# Substitutions in an antibody Fv against a RelE/ParE family toxin

The target's only tryptophan sat on a strand within the binding site, among tyrosines, acidic loops and a helix bearing both charges. That target was a type II toxin-antitoxin system RelE/ParE family toxin from Bacillota. Every structure and outcome here was computed, and nothing was measured in a laboratory.

Toxin sequence: MKSKSSKDARIQYNQILFYIDLLAKNGTNLPVNITKHLEEDIWELRPGNNRVFYFYYDESQYVLLHHFRKKSQKTPNREIARAKAERDDYIRQKEAEQ

Starting Fv: VH: EVQLVQSGAEVKKPGASVKVSCKASGYTFTNYAIYWVRQAPGQGLEWIGEIKPQEGETNFNEKFKSRATLTVDTSTSTAYLELSSLRSEDTAVYYCARISYRDYWGQGTLVTVSS VL: DIQMTQSPSSLSASVGDRVTITCKASQNIVSELAWFQQKPGKAPKGLIYSADLLQSGVPSRFSGSGSGTDFTLTISSLQPEDFATYYCQQYYSNEKTFGQGTKVEIK

Modelled complex:
Amino acid sequence: MKSKSSKDARIQYNQILFYIDLLAKNGTNLPVNITKHLEEDIWELRPGNNRVFYFYYDESQYVLLHHFRKKSQKTPNREIARAKAERDDYIRQKEAEQ
Amino acid sequence: EVQLVQSGAEVKKPGASVKVSCKASGYTFTNYAIYWVRQAPGQGLEWIGEIKPQEGETNFNEKFKSRATLTVDTSTSTAYLELSSLRSEDTAVYYCARISYRDYWGQGTLVTVSS
Amino acid sequence: DIQMTQSPSSLSASVGDRVTITCKASQNIVSELAWFQQKPGKAPKGLIYSADLLQSGVPSRFSGSGSGTDFTLTISSLQPEDFATYYCQQYYSNEKTFGQGTKVEIK
């Protein structure tokens, strides 16, 4: 159990990193099985059963918000709402620094 | 510089259709949804719908769902609104917008529906 | 669909006045509310999103507050360029809706 969990966790981590690299190299010009536009400016990367939420800030950088491992086909509305809140917090922080 | 440039004014008869274009520049078109909003003379803003350029996925104000079609052409970075079965109450300025933590609006397109 | 009700429908104010506009949602929209300014013959301009976050370039005399169903736009010291119509908009649901607008006029 633990060795399978540790190996599975390493595989998931490497998949997430690979998809982040794909995003960095290609932007959102990727197939929908790799990244998908969700709502407004919120997007998700789709490494395996993991979902990594992000948005594009200031026309210059992709900002990663959070990830979760989904158990069904549909991304839960709760996770999308959390992503929007995290985007807003990021922007609030950025405006306070300026 | 982000710009949304809309097609020119249109005059239509009741029962016709109109297609308004919105050409985007200065940003990655596929990264953001496009909203369509209208404003009848002397009236407030009314949200029509939105489109996500990646796969053309849409959401609509229920009032327009049966008559409005939203499309994009990603090769030209252009969004389109088509409204069919026009009536006199459809006379309005039609806006496209890219709305997020920074919003950008087209200049508006006047559509006049009169016999 | 979620109805947005603004108060007042119009108001008259002098330069330097503190102006407050309210927006009430027919159901809880958390903080997914934006405020827009529109001058005659012009496209709307975003002022505030997420109830209280200023858009880039918006003067600090504008502020927003509220959550749930009750929201407020405040202009702390009205300037000549602030005479306009103001709209709130919820973007919590898939079907976005605007309030009916509040016209701010010179007294």

Antibody residues are marked HC (heavy chain) or LC (light chain), and unmarked residues are the toxin's. Numbering is sequential along each chain. Each variant was built on and compared with the template, the best design up to that point.

1. LC S50P, in CDR-L2, left the score about the same and was not kept. The serine had hydrogen-bonded to Asp88 on the toxin's helix, whereas proline simply rested against it. Contact with Ile91 passed from LC Tyr49 to LC Leu53.

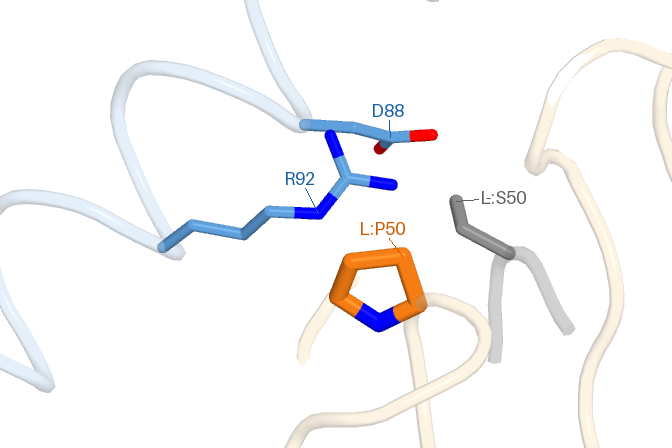
LC S50P is shown near Asp88 and Arg92, with the old side chain gray, the new one orange and toxin residues blue. The close-ups each come from a single predicted structure, whose polar contacts are dashed; the description keeps to bonds found in a majority of the models.

2. LC E32D, in CDR-L1, scored level with the template, which stayed. The shorter acid preserved both the salt bridge to Lys84 and the closeness to negatively charged Glu40, so the balance of charges probably changed little.

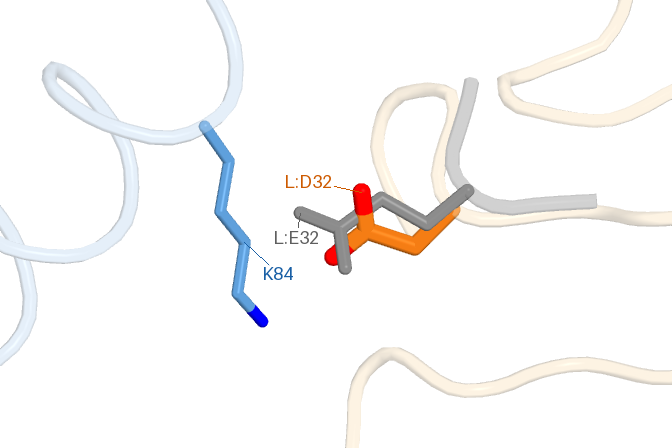
LC E32D is shown beside Lys84.

3. The calculation was indifferent to HC Q54L, in CDR-H2, and it was dropped. Leucine still lay against Trp43 but could not make glutamine's hydrogen bonds to the Thr35 and His37 backbone. Elsewhere, HC Thr28 replaced HC Arg98 as a partner of Glu59, and HC Ala33 engaged Glu40, perhaps compensating.

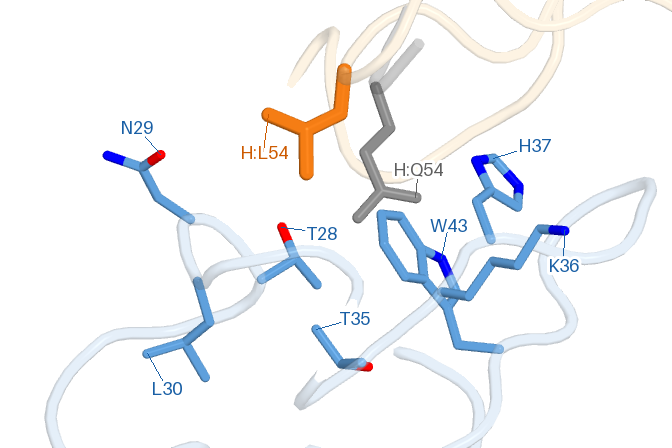
HC Q54L is shown with Thr35, His37 and Trp43.

4. HC E55N, in CDR-H2, made no appreciable difference and was set aside. Glutamate had leaned on Val32, while asparagine only grazed that area. A new salt bridge from HC Glu57 to Lys36 and a hydrogen bond from HC Gln54 to the Leu30 backbone may have offset the loss.

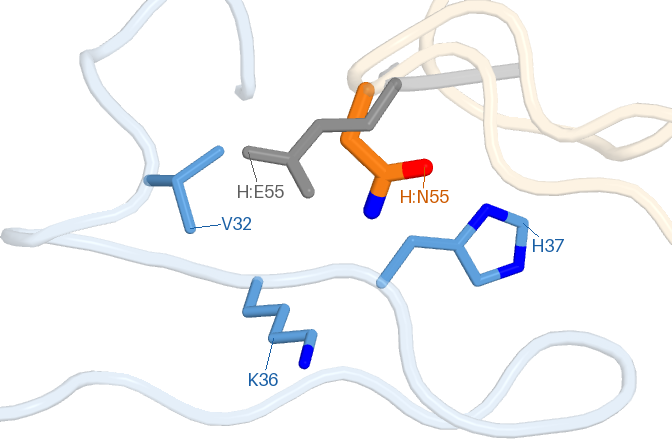
HC E55N is shown near Val32, Lys36 and His37.

5. HC N31H, in CDR-H1, was favored by the calculation and entered the template. Histidine kept asparagine's hydrogen bond to toxin Thr28 and its backbone hydrogen bond to Trp43. It also hydrogen-bonded to Tyr62 and nestled against Thr28, Tyr56 and Tyr62. A polar ring probably suited this aromatic patch, since the shifts elsewhere largely repeated those of the neutral variant 3.

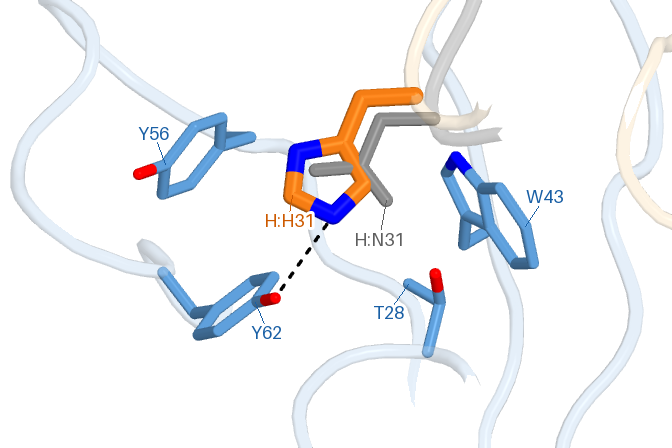
HC N31H is shown among toxin Thr28, Trp43, Tyr56 and Tyr62.

6. HC A33P/LC E32Y was superior by the score and became the template. In CDR-H1, proline gave up alanine's backbone hydrogen bond with Glu40 but packed against both Glu40 and His37. In the preceding template's model, LC Glu32 had lain against Ala85, near the like charge of Asp88, whereas tyrosine lay along Lys84. Added packing or reduced repulsion could have helped, but neither substitution was tested alone.

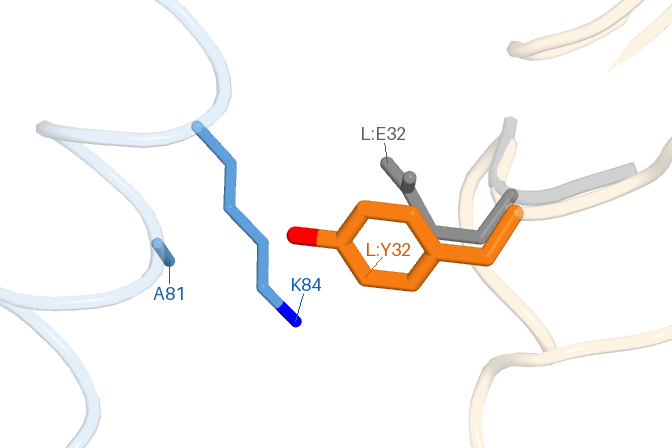
LC E32Y is shown near Ala81 and Lys84, with the old binder laid onto the new pose.

7. HC Y101D, in CDR-H3, was strongly disfavored by the calculation and was rejected. Tyrosine had touched Tyr57 and Ile91 and hydrogen-bonded to the Asp58 backbone. Aspartate kept only the Ile91 contact and sat near Glu95, which lost its salt bridge with HC Arg102. Adding negative charge to this acidic neighborhood was the likely problem.

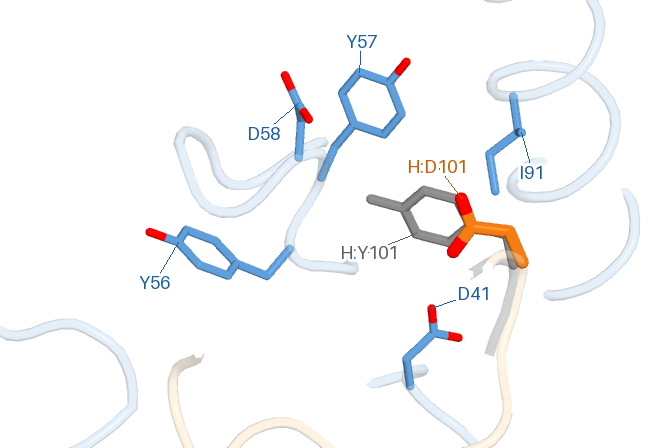
HC Y101D is shown with Tyr57, Asp58 and Ile91.

8. HC R102K/LC Y32E roughly tied with the template and was not adopted. In CDR-H3, lysine found no lasting partner where arginine had bridged Asp58 and Glu95. The restored LC glutamate paired with Lys84, close to Glu40, and HC Tyr32 gained a hydrogen bond to Glu59. The tie hinted that LC Tyr32 was dispensable, although the accompanying substitution left that uncertain.

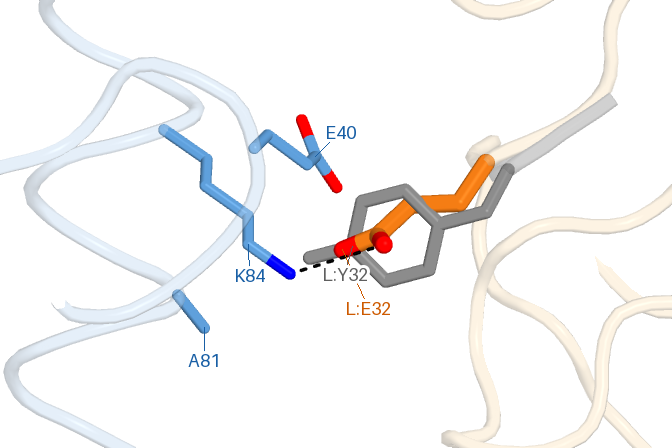
LC Y32E is shown near Glu40, Ala81 and Lys84.

9. With HC Y101H the score hardly moved, and tyrosine stayed. Like aspartate, histidine retained Ile91 but lost Tyr57 and the Asp58 backbone, and HC Arg102 also let go of Asp58. That such losses were tolerated supported charge, or perhaps the missing ring, as the explanation for variant 7.

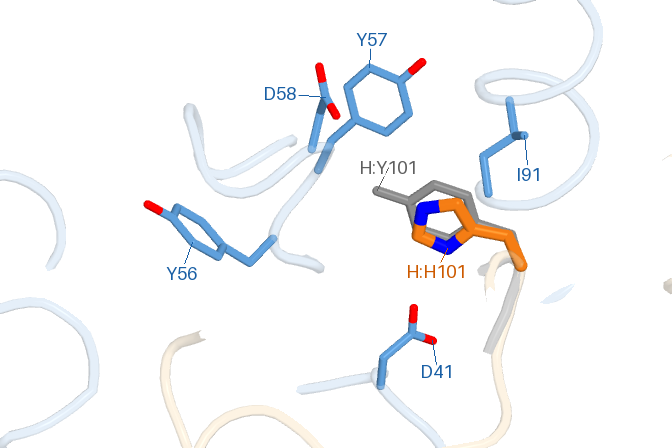
HC Y101H is shown with Tyr57, Asp58 and Ile91.

10. HC T30L/LC S56E was neither favored nor disfavored, so the template stood. In CDR-H1, leucine forfeited threonine's hydrogen bond to toxin Thr28 and merely brushed the surface. In CDR-L2, serine had scarcely reached Glu95, and glutamate made no consistent contact. The HC Arg102 bridge to Glu95 also disappeared, at no evident cost.

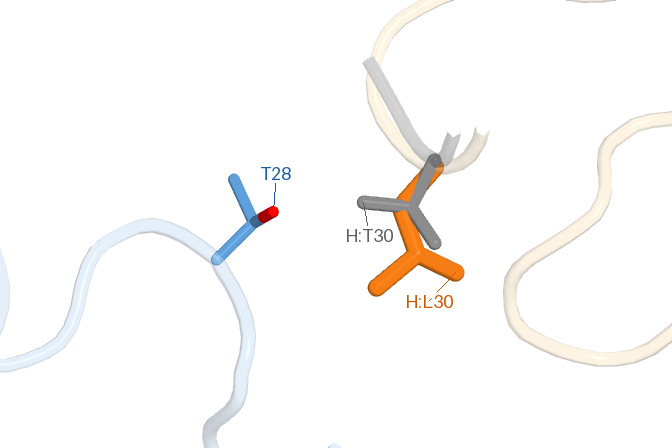
HC T30L is shown beside toxin Thr28.

11. HC R102N/LC L53N was far inferior by the score and was discarded. The arginine had paired with Asp58 and Glu95, and the CDR-L2 leucine had rested on Asp88 and Arg92. The variant could not be placed reliably on the toxin, so no new contacts could be read and neither asparagine could be singled out.

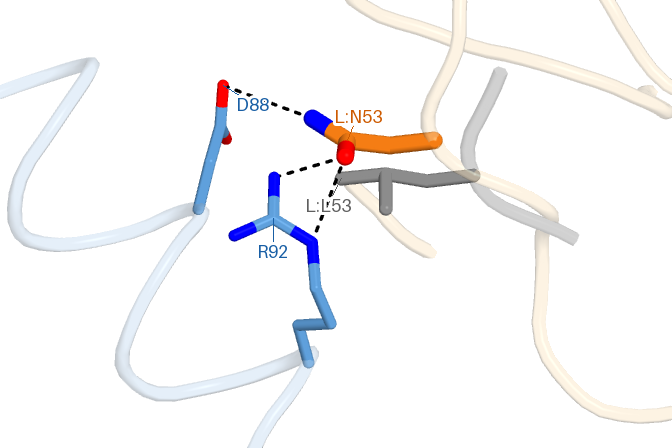
LC L53N is shown with Asp88 and Arg92.

12. The calculation heavily disfavored HC T28K/Q54W, which was dropped. In CDR-H1, threonine had made a backbone hydrogen bond to Glu59, while glutamine had touched Val32 and Trp43 and bonded to the Thr35 and His37 backbone. No trustworthy arrangement of the complex emerged. Because leucine had been tolerated in place of HC Gln54, tryptophan's bulk or the new lysine seemed likelier causes than losing glutamine's hydrogen bonds.

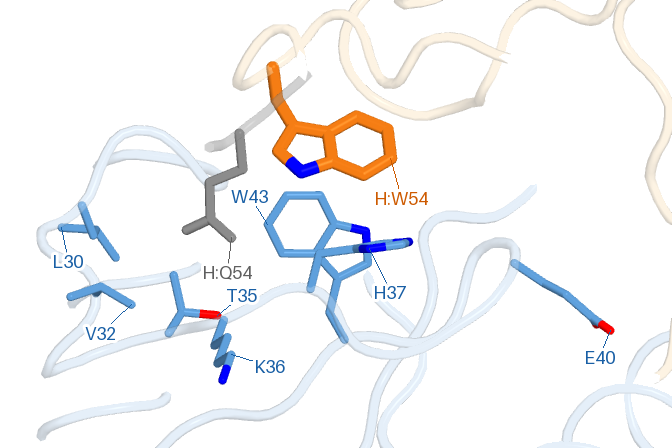
HC Q54W is shown among Val32, Thr35, His37 and Trp43.

13. HC E55M proved superior by the score and was carried forward. Methionine packed against Val32 just as glutamate had, so the contacts alone did not explain the gain. Since removing the charge with asparagine had not helped, a long nonpolar side chain was plausibly the better match for valine.

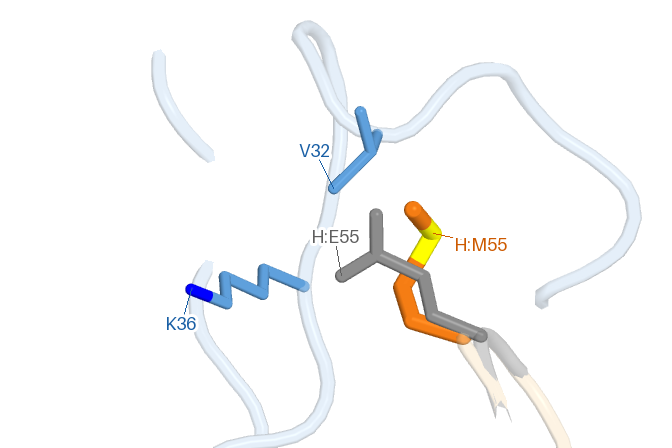
HC E55M is shown near Val32 and Lys36.

14. HC Y32L/P53L was disfavored by the calculation and left behind. In CDR-H1, leucine stayed against Asp41 but lacked tyrosine's hydrogen bond to the Tyr56 backbone. In CDR-H2, proline's faint contact with His37 vanished. HC His31 also lost its hydrogen bond to toxin Thr28, and HC Glu57 its bridge to Lys36, suggesting that both loops had been disturbed.

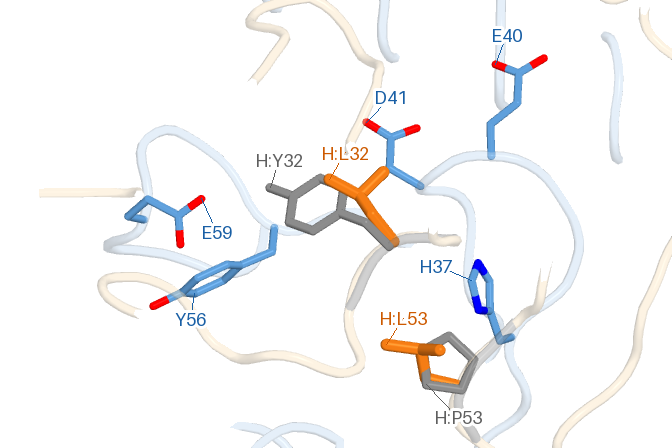
HC Y32L/P53L is shown with His37, Asp41, Tyr56 and Glu59.

15. The calculation favored HC S100T/LC Y91F, making it the template. In CDR-H3, serine had only skimmed Asp41, and threonine held no stable contact. In CDR-L3, phenylalanine lay against Glu40 as tyrosine had. Elsewhere, framework LC Tyr49 gained a hydrogen bond to Glu40 and LC Leu53 reached Ile91, while HC Tyr101 lost its bond to the Asp58 backbone. The benefit may have been indirect and could not be assigned to either substitution.

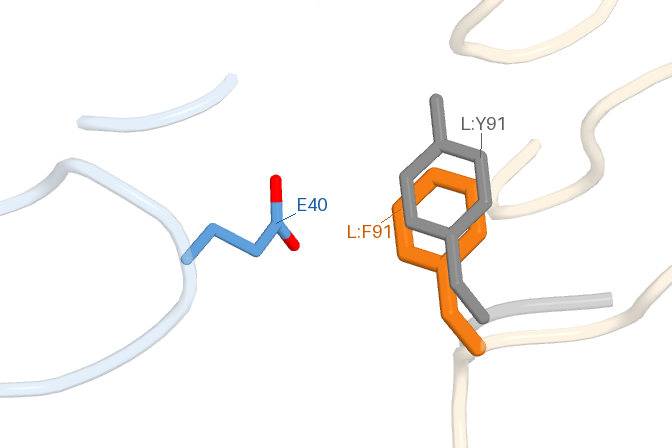
LC Y91F is shown beside Glu40.

16. HC R98I/Y101R, both in CDR-H3, was inferior by the score and was not kept. Isoleucine abolished the salt bridge to Glu59, which also lost its contacts with HC Tyr27 and HC Thr28. The new arginine retained Ile91 and paired with Glu95 but left Tyr57. One new charge pair apparently could not repay those losses.

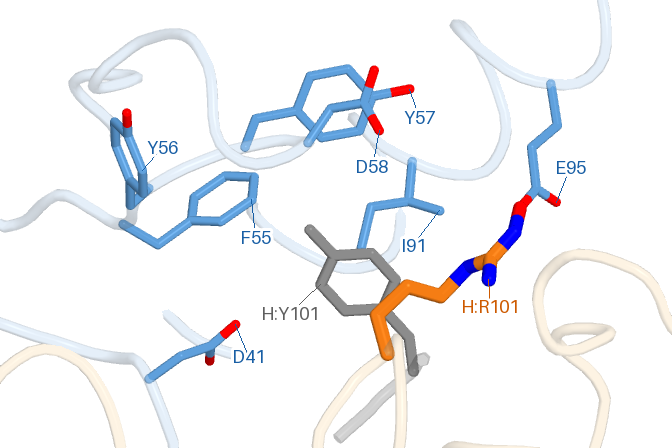
HC Y101R is shown with Tyr57, Ile91 and Glu95.

17. HC R102Y/LC D52Y was disfavored by the calculation, and the template remained. The arginine had bridged Asp58 and Glu95, and the CDR-L2 aspartate had bridged Arg92, but neither tyrosine found a steady partner. HC Arg98 also parted from Glu59, and HC Tyr101 from Tyr57. Losing several complementary charges together was a plausible cause.

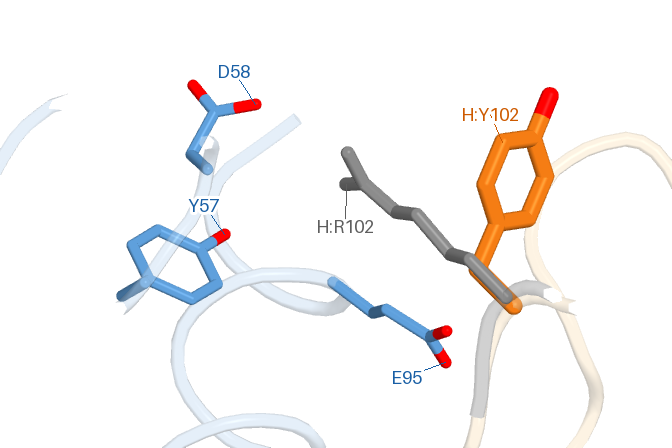
HC R102Y is shown near Tyr57, Asp58 and Glu95.

The best design overall was variant 15, carrying HC N31H/A33P/E55M/S100T and LC E32Y/Y91F. It was far superior to the start by the score, and its interface was predicted with confidence.

Final Fv: VH: EVQLVQSGAEVKKPGASVKVSCKASGYTFTHYPIYWVRQAPGQGLEWIGEIKPQMGETNFNEKFKSRATLTVDTSTSTAYLELSSLRSEDTAVYYCARITYRDYWGQGTLVTVSS VL: DIQMTQSPSSLSASVGDRVTITCKASQNIVSYLAWFQQKPGKAPKGLIYSADLLQSGVPSRFSGSGSGTDFTLTISSLQPEDFATYYCQQFYSNEKTFGQGTKVEIK

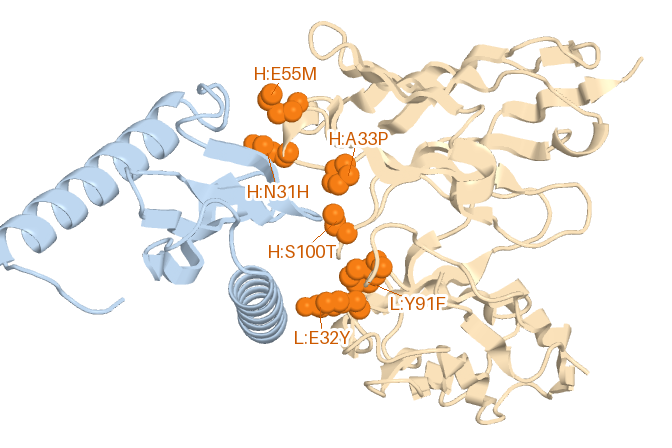
The whole final complex is shown with the toxin pale blue, the binder pale orange and side chains that differ from the start as orange spheres.

Against this toxin, the predictions favored close packing combined with complementary charges. The clearest preferences were a hydrogen-bonding ring, HC His31, beside Tyr56 and Tyr62, and a long nonpolar side chain, HC Met55, against Val32. HC Pro33 with LC Tyr32, and HC Thr100 with LC Phe91, were supported only as pairs.

The favored interface also kept HC Gln54 against Trp43, HC Tyr32 against Asp41, nonpolar LC Leu53 on the helix, and a ring at HC position 101, where tyrosine or histidine served, against Ile91. Positive HC Arg98 and HC Arg102 faced Glu59, Asp58 and Glu95, while negative LC Asp52 faced Arg92, although individual salt bridges were sometimes expendable. The predictions argued most directly against an acid at HC position 101. They also disfavored paired substitutions that stripped contacts from several of these positions together, or that combined a bulky residue at HC position 54 with lysine at HC position 28.